Designing an antibody Fv against a Dabb family protein

The target is a Dabb family protein from an Acidimicrobiia bacterium: MIRHCVLFKWNDEVDDAKRAAFLEGLAELLETHEAVRSYAHGADAAINAGNHDYAVTVDFDDEAGFVSYRDDAGHQAFIASRVRPILAERAAVQFEY

The starting antibody, numbered sequentially along each chain: VH: EVQLQQSGAELVKPGASVKLSCTASGFTFTNYAVHWVKQRPEKGLEWIGRILSEGGLTKYDPKFQDKATITADTSSNTAYLQLSSLTSEDTAVYYCAGGLLFRRAYWGQGTTLTVSS VL: DIQMTQSPASLSASVGETVTITCRASGNIKNRLAWYQQKQGKSPQLLVYNAKSLADGVPSRFSGSGSGTQYSLKINSLQPEDFGSYYCQHTYEKPWTFGGGTKLEIK

Computed backbone of the complex, before any changes:
Amino acid sequence: MIRHCVLFKWNDEVDDAKRAAFLEGLAELLETHEAVRSYAHGADAAINAGNHDYAVTVDFDDEAGFVSYRDDAGHQAFIASRVRPILAERAAVQFEY
Amino acid sequence: EVQLQQSGAELVKPGASVKLSCTASGFTFTNYAVHWVKQRPEKGLEWIGRILSEGGLTKYDPKFQDKATITADTSSNTAYLQLSSLTSEDTAVYYCAGGLLFRRAYWGQGTTLTVSS
Amino acid sequence: DIQMTQSPASLSASVGETVTITCRASGNIKNRLAWYQQKQGKSPQLLVYNAKSLADGVPSRFSGSGSGTQYSLKINSLQPEDFGSYYCQHTYEKPWTFGGGTKLEIK
Repeated sequence: MIRHCVLFKWNDEVDDAKRAAFLEGLAELLETHEAVRSYAHGADAAINAGNHDYAVTVDFDDEAGFVSYRDDAGHQAFIASRVRPILAERAAVQFEY
Repeated sequence: EVQLQQSGAELVKPGASVKLSCTASGFTFTNYAVHWVKQRPEKGLEWIGRILSEGGLTKYDPKFQDKATITADTSSNTAYLQLSSLTSEDTAVYYCAGGLLFRRAYWGQGTTLTVSS
Repeated sequence: DIQMTQSPASLSASVGETVTITCRASGNIKNRLAWYQQKQGKSPQLLVYNAKSLADGVPSRFSGSGSGTQYSLKINSLQPEDFGSYYCQHTYEKPWTFGGGTKLEIK
């Protein structure tokens, strides 16, 4: 199994409408992509200061599943239209488990 | 195991409103869209709409825009379908569905609504 | 909105036969199509998603095919437990409309 983890920090352009657009696009992508086995996402719980703002995890059977997701045209369009315009920082890791 | 448990059958009069519930167990409700589907024998399955409970974001089929209101309570892992100004056309079984609808879909058992004078 | 035309509306077949159910979309849905089975008195269950991918636990005698506006569900070597209703649904854009359904009766 491959777990893909992404952390986002939002920039000053973020607002309620853009958060809603991000959430809607993310849900559409994760509900419909054939390689996605499971997922979880959410805003930072504000337990510690200095954290990123939003996290996404997505599970795949293998590396090929992750690559299919990464290179998917819908995924790339989502990133370009709903993430990049509000993004200050991004961090990611994929680990086997 | 993920389960969607729906509220019991309802018998209501025309003109009233009703609120149907769908409670999730075995997963975090805020991570998934919850969809509502209507079924009448002659009409098959009809998609009503869905809610993204994290943001309270809804989408409806235009046919149901003025009939249905979908809400969620994340503290109780429960989604709701409210139907207003009931008529005999609203007599149906109503399903909720959640999780990964396309890889591993979870459906509630359905709630029968009967609108009768 | 994209409409789904499903055929046939009803179908009778014997155990061991192969049957095919079809759906046509009013516009290109780019393989965003699901197939459901619904047995009498039960909720729908997912068989196929994204036109060709089998849902978890679905027997390999089920297969989906198609592209663009034309899609099919094939059931090989029909079993007694396969009787019931079958629905397609596109998931390309909201609203996610269903086909009219196919009632499969087995003798």

All structures and binding outcomes described here are computer predictions, not measurements.

The starting design has no reliable pose, so its contacts are unknown. What happens when the third heavy-chain loop takes p.Leu101Asn and p.Phe102Ile together?

Result: Predicted binding is greatly improved, and this candidate becomes the reference, the design that later mutations build on and are compared with. Heavy Asn101 rests against target Glu31 and hydrogen-bonds to the backbone of target Val36. Heavy Ile102 lies against target Thr32 and forms a backbone-to-backbone hydrogen bond with target Glu31. These bonds probably anchor the loop, though neither mutation can be credited alone.

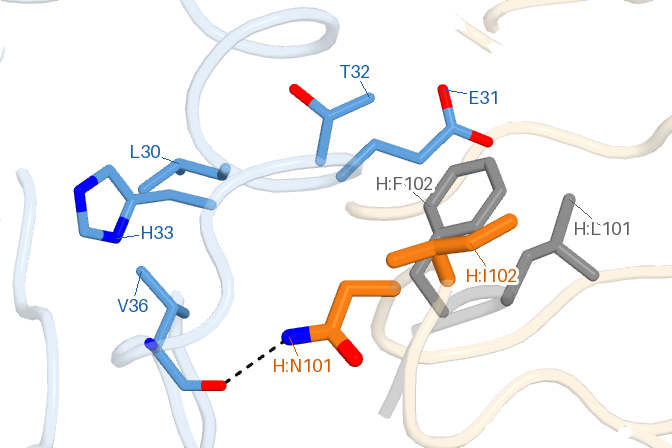
Heavy p.Leu101Asn and p.Phe102Ile near target Glu31, Thr32 and Val36, with old side chains gray, new ones orange and target residues blue. Throughout, dashed lines are the polar contacts of just the one model drawn; the text follows the consensus of the predictions, so the two can differ.

Heavy Leu57 lies against Ala20, Leu23 and Glu24 on a target helix. How does the smaller, more polar side chain of p.Leu57Thr fare?

Result: Predicted affinity is much lower, and no dependable pose remains. Threonine probably lacks the reach and nonpolar surface to cover this patch.

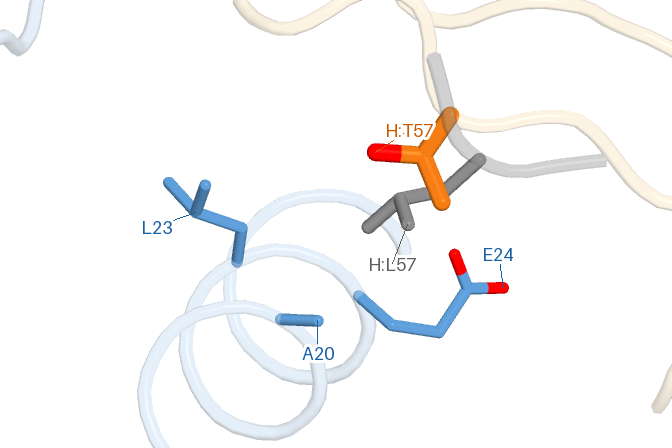
Heavy p.Leu57Thr beside target Ala20, Leu23 and Glu24.

Heavy Leu100 hydrogen-bonds through its backbone to target Tyr39. Does a swap to its isomer, p.Leu100Ile, matter?

Result: Predicted binding is reduced. Isoleucine keeps the bond and adds contact with target Ser38 and Tyr39, while heavy Arg103 is no longer near the like charge of target Arg37. These seemingly helpful changes do not explain the loss.

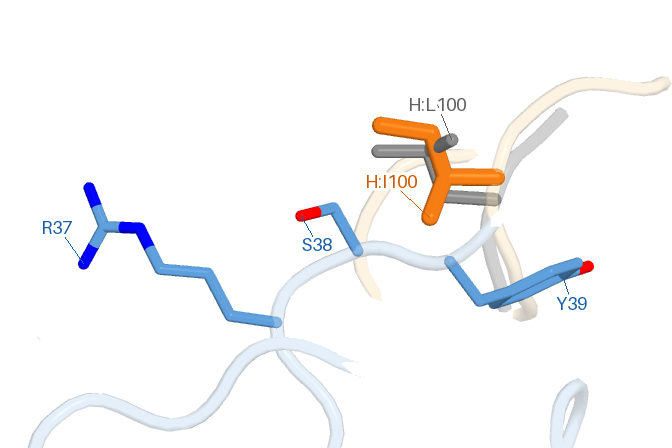
Heavy p.Leu100Ile with target Arg37, Ser38 and Tyr39.

Heavy Arg104 sits close to target Arg37, and both are positively charged. What follows from the neutral ring of p.Arg104Tyr?

Result: The candidate is expected to be a much weaker binder. The tyrosine touches and hydrogen-bonds to target Arg37, and heavy Leu100 gains contact with target Ser38, so the contacts offer no clear cause. Removing an apparent repulsion need not help.

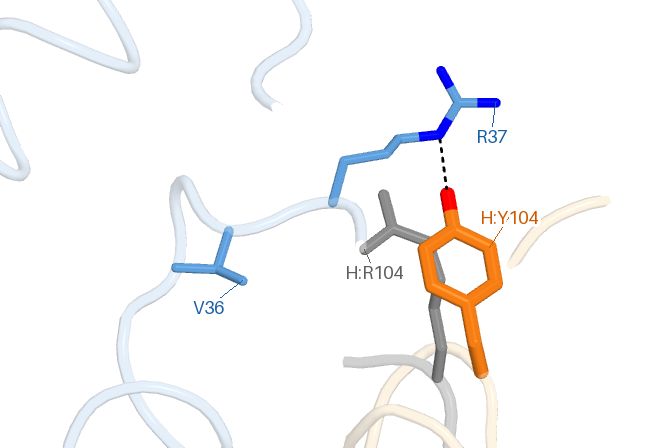
Heavy p.Arg104Tyr near target Val36 and Arg37.

Light Trp96 rests on target Glu31 and Thr32. What does p.Trp96Lys do by offering that glutamate a positive charge?

Result: Predicted binding is sharply reduced, and the antibody cannot be placed reliably. The broad ring likely supplies packing that a slender, flexible side chain cannot replace.

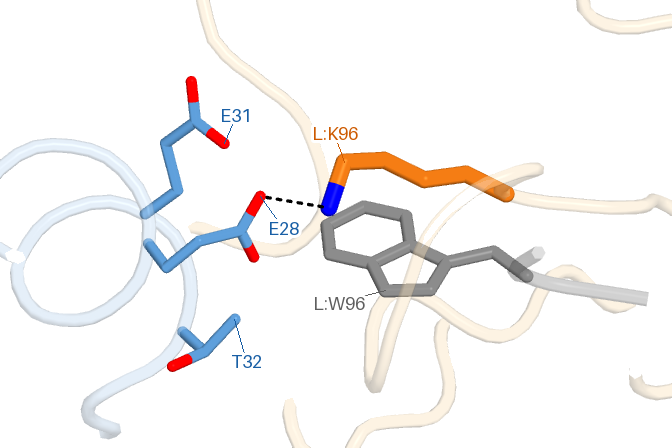
Light p.Trp96Lys with target Glu28, Glu31 and Thr32.

Heavy Glu54 touches target Leu23 and hydrogen-bonds to target His41 and Tyr54. How does the nonpolar p.Glu54Phe compare?

Result: Predicted affinity is far lower. Phenylalanine still touches target Leu23 but makes neither bond. Heavy Asn31 loses its packing against target His41, as does heavy Leu57 against target Glu24. A new salt bridge from heavy Lys59 to target Glu24 and a hydrogen bond from light Arg32 to the backbone of target Thr32 apparently fail to compensate.

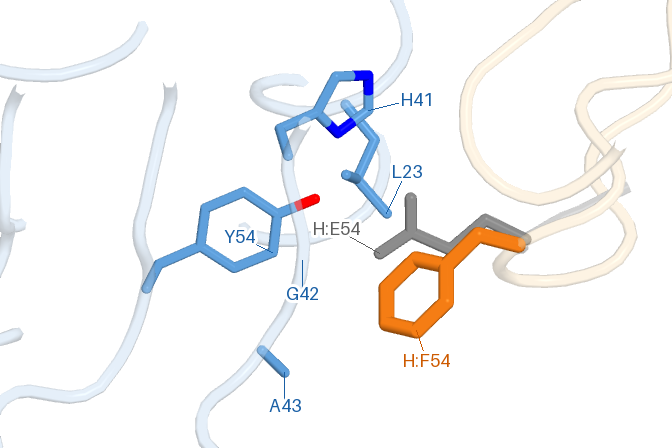
Heavy p.Glu54Phe among target Leu23, His41 and Tyr54.

Heavy Leu52 sits against Glu24 and Ala27 of the target helix. What is the effect of shortening it with p.Leu52Ala?

Result: A much weaker binder is expected, with no trustworthy pose. A lone methyl group probably leaves a gap against the helix.

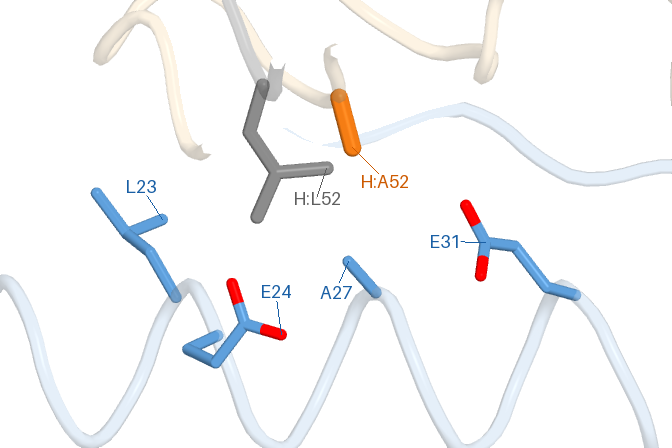
Heavy p.Leu52Ala near target Leu23, Glu24 and Ala27.

Heavy Tyr32 touches target Tyr39 and hydrogen-bonds to its backbone, while heavy Ile102 holds target Glu31 and Thr32. What comes of pairing the conservative mutations p.Tyr32His and p.Ile102Leu?

Result: Predicted binding is reduced. Both new residues keep the old contacts, which leaves the loss unexplained, and this candidate cannot separate their effects.

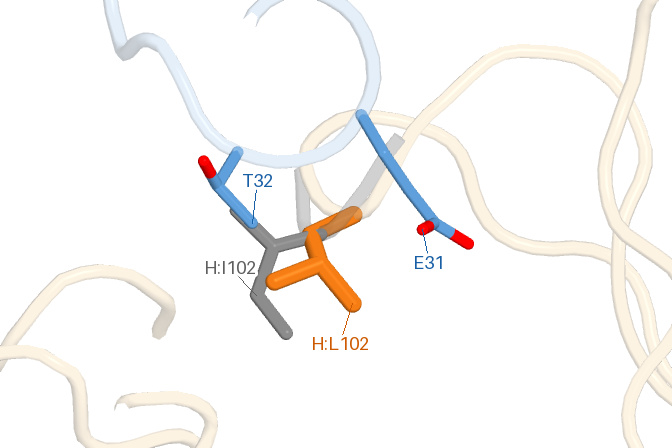
Heavy p.Ile102Leu beside target Glu31 and Thr32.

Heavy Leu100 still has its backbone bond to target Tyr39. What if its side chain becomes long and charged through p.Leu100Arg?

Result: Predicted affinity is much lower, and the pose becomes uncertain. More positive charge near target Arg37 may be unwelcome, although the earlier loss with isoleucine suggests that leucine's shape also matters.

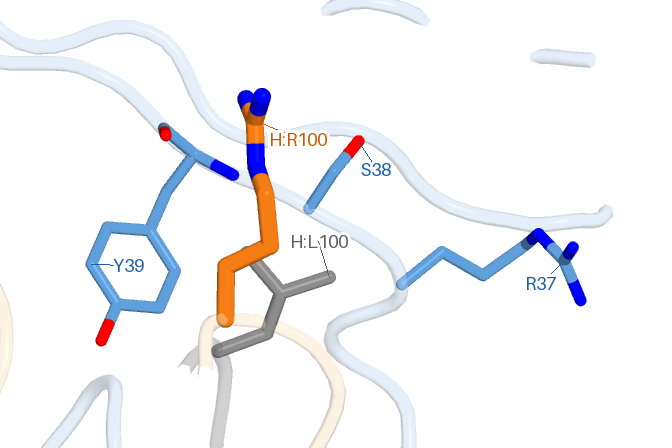
Heavy p.Leu100Arg, overlaid on the reference pose, with target Arg37, Ser38 and Tyr39.

Heavy Thr30 only grazes target His41. Does removing a methyl group with p.Thr30Ser make a difference?

Result: The candidate is expected to be a weaker binder. Serine has no consistent target contact, and neighbouring heavy Asn31 stops packing against target His41. Threonine may help position that neighbour.

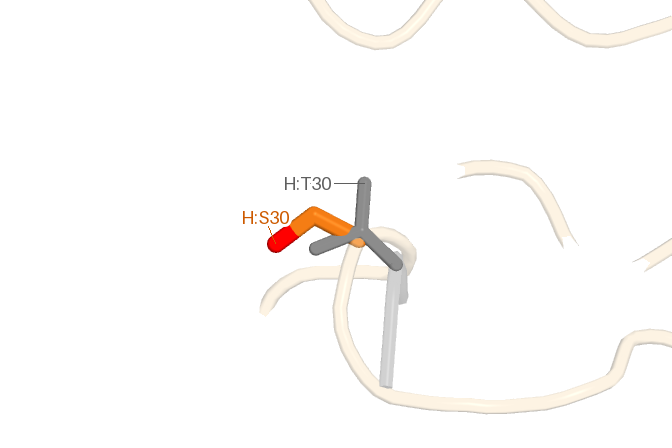
Heavy p.Thr30Ser, with no target residue close enough to draw.

Light Thr91 makes only glancing contact with target Thr32. How does the design respond to p.Thr91Ala?

Result: Predicted binding is greatly reduced, and no reliable pose emerges. So faint a contact does not explain this, but the threonine might support the surrounding loops.

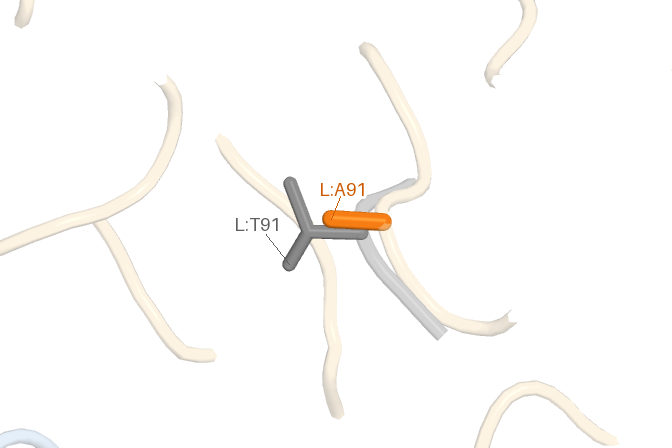
Light p.Thr91Ala, overlaid on the reference pose, with no target residue near enough to show.

Light Arg32 just reaches target Asp72. What happens with p.Arg32Lys, which keeps the charge on a smaller side chain?

Result: Predicted affinity is higher, and this candidate becomes the reference. The lysine brushes target Thr32 instead, a contact too marginal to account for the gain.

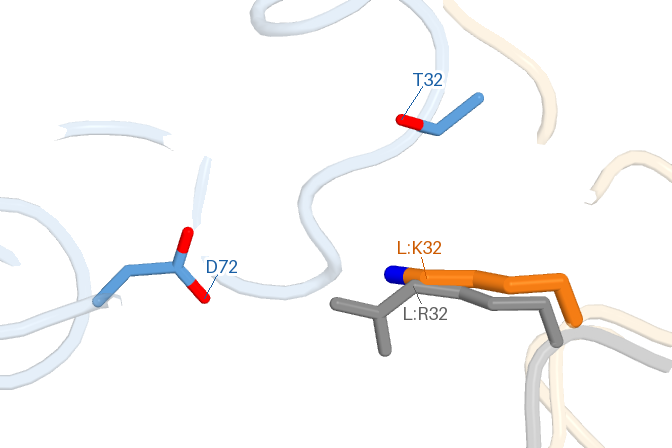
Light p.Arg32Lys with target Thr32 and Asp72.

Heavy Ile102 still shares a backbone hydrogen bond with target Glu31 and leans on target Thr32. What does p.Ile102Leu do alone in the new reference?

Result: Predicted binding is strongly reduced. Leucine keeps both contacts, and heavy Leu57 gains one with target Leu23, so the contacts give no explanation. Both candidates with this leucine lose ground, hinting that isoleucine's branching next to the backbone suits the loop.

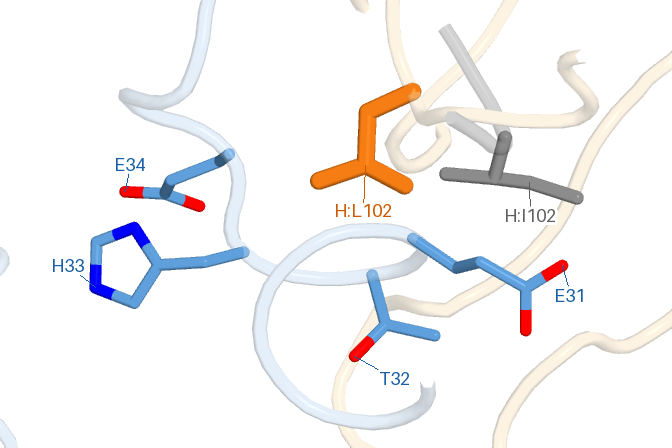
Heavy p.Ile102Leu near target Glu31, Thr32, His33 and Glu34.

Heavy Asn31 hydrogen-bonds to target His41 through both its backbone and its side chain, and heavy Arg104 remains near target Arg37. How do p.Asn31Gln and p.Arg104Ser fare together?

Result: The candidate is expected to be a far weaker binder and has no well-defined pose. Glutamine may be too long to keep the side-chain bond, and the arginine may matter, as its replacement by tyrosine suggests. Either or both could be responsible.

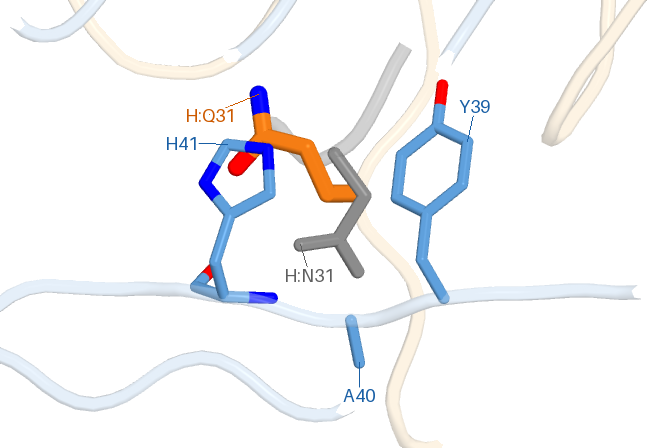
Heavy p.Asn31Gln with target Tyr39, Ala40 and His41.

Heavy p.Asn31Gly removes the side chain that bonds to target His41, while light p.Trp96Arg replaces the ring lying on target Glu31 and Thr32. What is their combined effect?

Result: Predicted affinity is lower. Glycine retains only the bond from its own backbone. The arginine forms salt bridges with target Glu28 and Glu31, and heavy Leu57 picks up target Leu23. These gains seem not to repay the lost bond and ring packing, though each mutation's share is unknown.

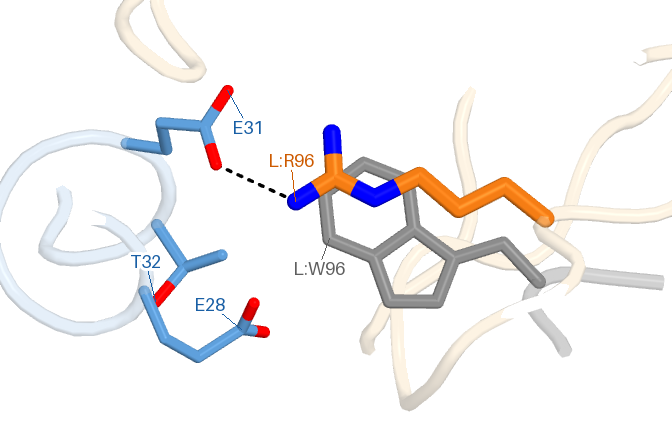
Light p.Trp96Arg among target Glu28, Glu31 and Thr32.

Heavy Ala33 scarcely contacts target Glu31. What does the much bulkier side chain of p.Ala33Phe do here?

Result: Predicted binding is improved, making this candidate the reference. The ring lies across target Ala27, Glu28 and Glu31, probably filling space that alanine leaves open along the helix. Heavy Leu52 trades contact with target Glu24 for Leu23, and heavy Asn101 adds a hydrogen bond to the backbone of target Arg37.

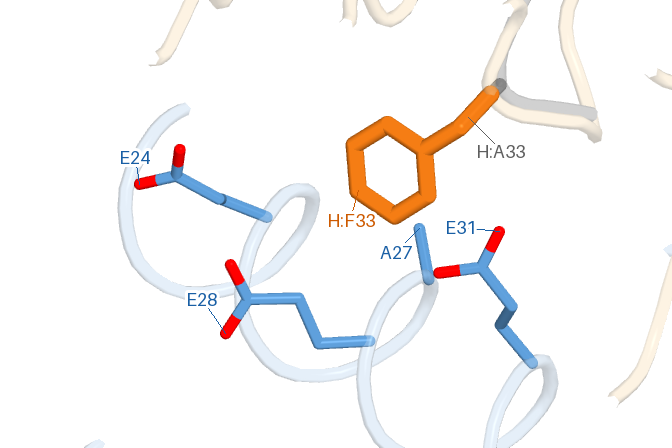
Heavy p.Ala33Phe beside target Glu24, Ala27, Glu28 and Glu31.

In this reference, heavy Glu54 touches target Leu23 without its earlier hydrogen bonds. How does p.Glu54Phe fare in this setting?

Result: A weaker binder is expected. The ring contacts target Asp16, Arg19, Ala20 and Leu23, but the pose shifts. Heavy Tyr32 gains contact with target His41, and heavy Phe33 and Arg50 with target Glu24. Meanwhile heavy Tyr32 loses its bond to target Tyr39, heavy Leu52 leaves target Ala27, and heavy Asn101 comes off target Glu31. The new packing may pull the antibody away from better contacts.

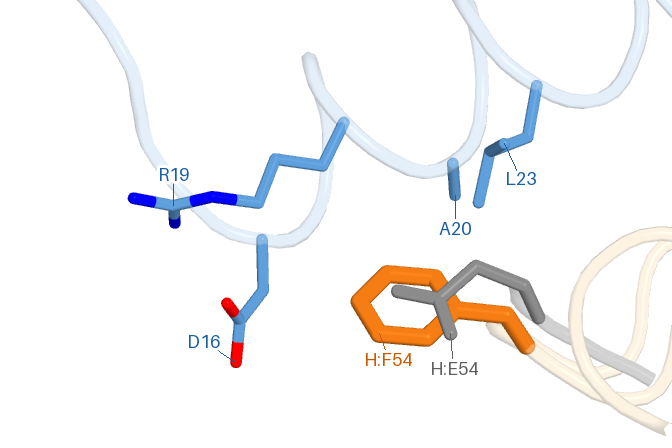
Heavy p.Glu54Phe with target Asp16, Arg19, Ala20 and Leu23, the reference overlaid on the candidate's pose.

The best design overall carries heavy p.Ala33Phe, p.Leu101Asn and p.Phe102Ile, plus light p.Arg32Lys. Its interface is modelled with confidence, and its predicted binding is greatly improved over the start.

Its sequence is: VH: EVQLQQSGAELVKPGASVKLSCTASGFTFTNYFVHWVKQRPEKGLEWIGRILSEGGLTKYDPKFQDKATITADTSSNTAYLQLSSLTSEDTAVYYCAGGLNIRRAYWGQGTTLTVSS VL: DIQMTQSPASLSASVGETVTITCRASGNIKNKLAWYQQKQGKSPQLLVYNAKSLADGVPSRFSGSGSGTQYSLKINSLQPEDFGSYYCQHTYEKPWTFGGGTKLEIK

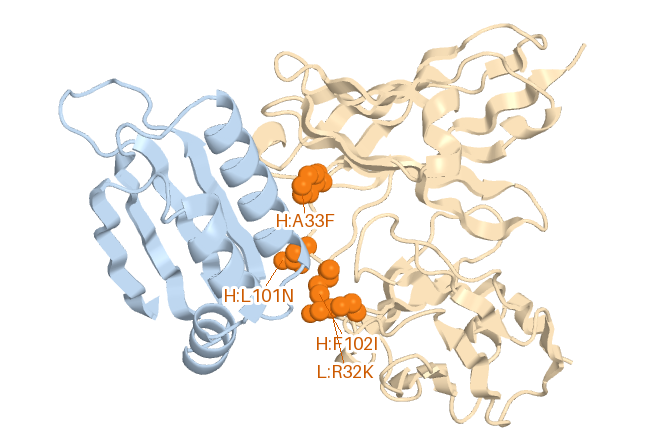
The final complex, with the target pale blue, the antibody pale orange and the side chains that differ from the start as orange spheres.

What, then, does this target want? The predictions favor large nonpolar side chains along its helical stretch from Leu23 to Thr32: phenylalanine at heavy 33, leucines at heavy 52 and 57, and tryptophan at light 96. Polar partners meet the glutamates there. Heavy Arg50 forms salt bridges with target Glu24 and Glu28, heavy Lys59 and light Lys94 also pair with target Glu28, and heavy His35 hydrogen-bonds to target Glu31.

They also favor hydrogen bonds to the target's backbone, made by heavy Ile102 to target Glu31, heavy Asn101 to target Val36 and Arg37, heavy Tyr32 to target Tyr39, and heavy Asn31 to target His41. Light Tyr49, light Asn50 and heavy Arg103 gather around target Glu34, and that arginine forms a salt bridge with target Asp61. For less evident reasons, the predictions prefer lysine at light 32, threonines at heavy 30 and light 91, leucine at heavy 100 and arginine at heavy 104.

The predictions argue against shrinking the leucines on the helix, exchanging light Trp96 for a positive charge, and placing phenylalanine at heavy 54 or leucine at heavy 102. Neither a conservative mutation nor an added contact guarantees that predicted binding holds up.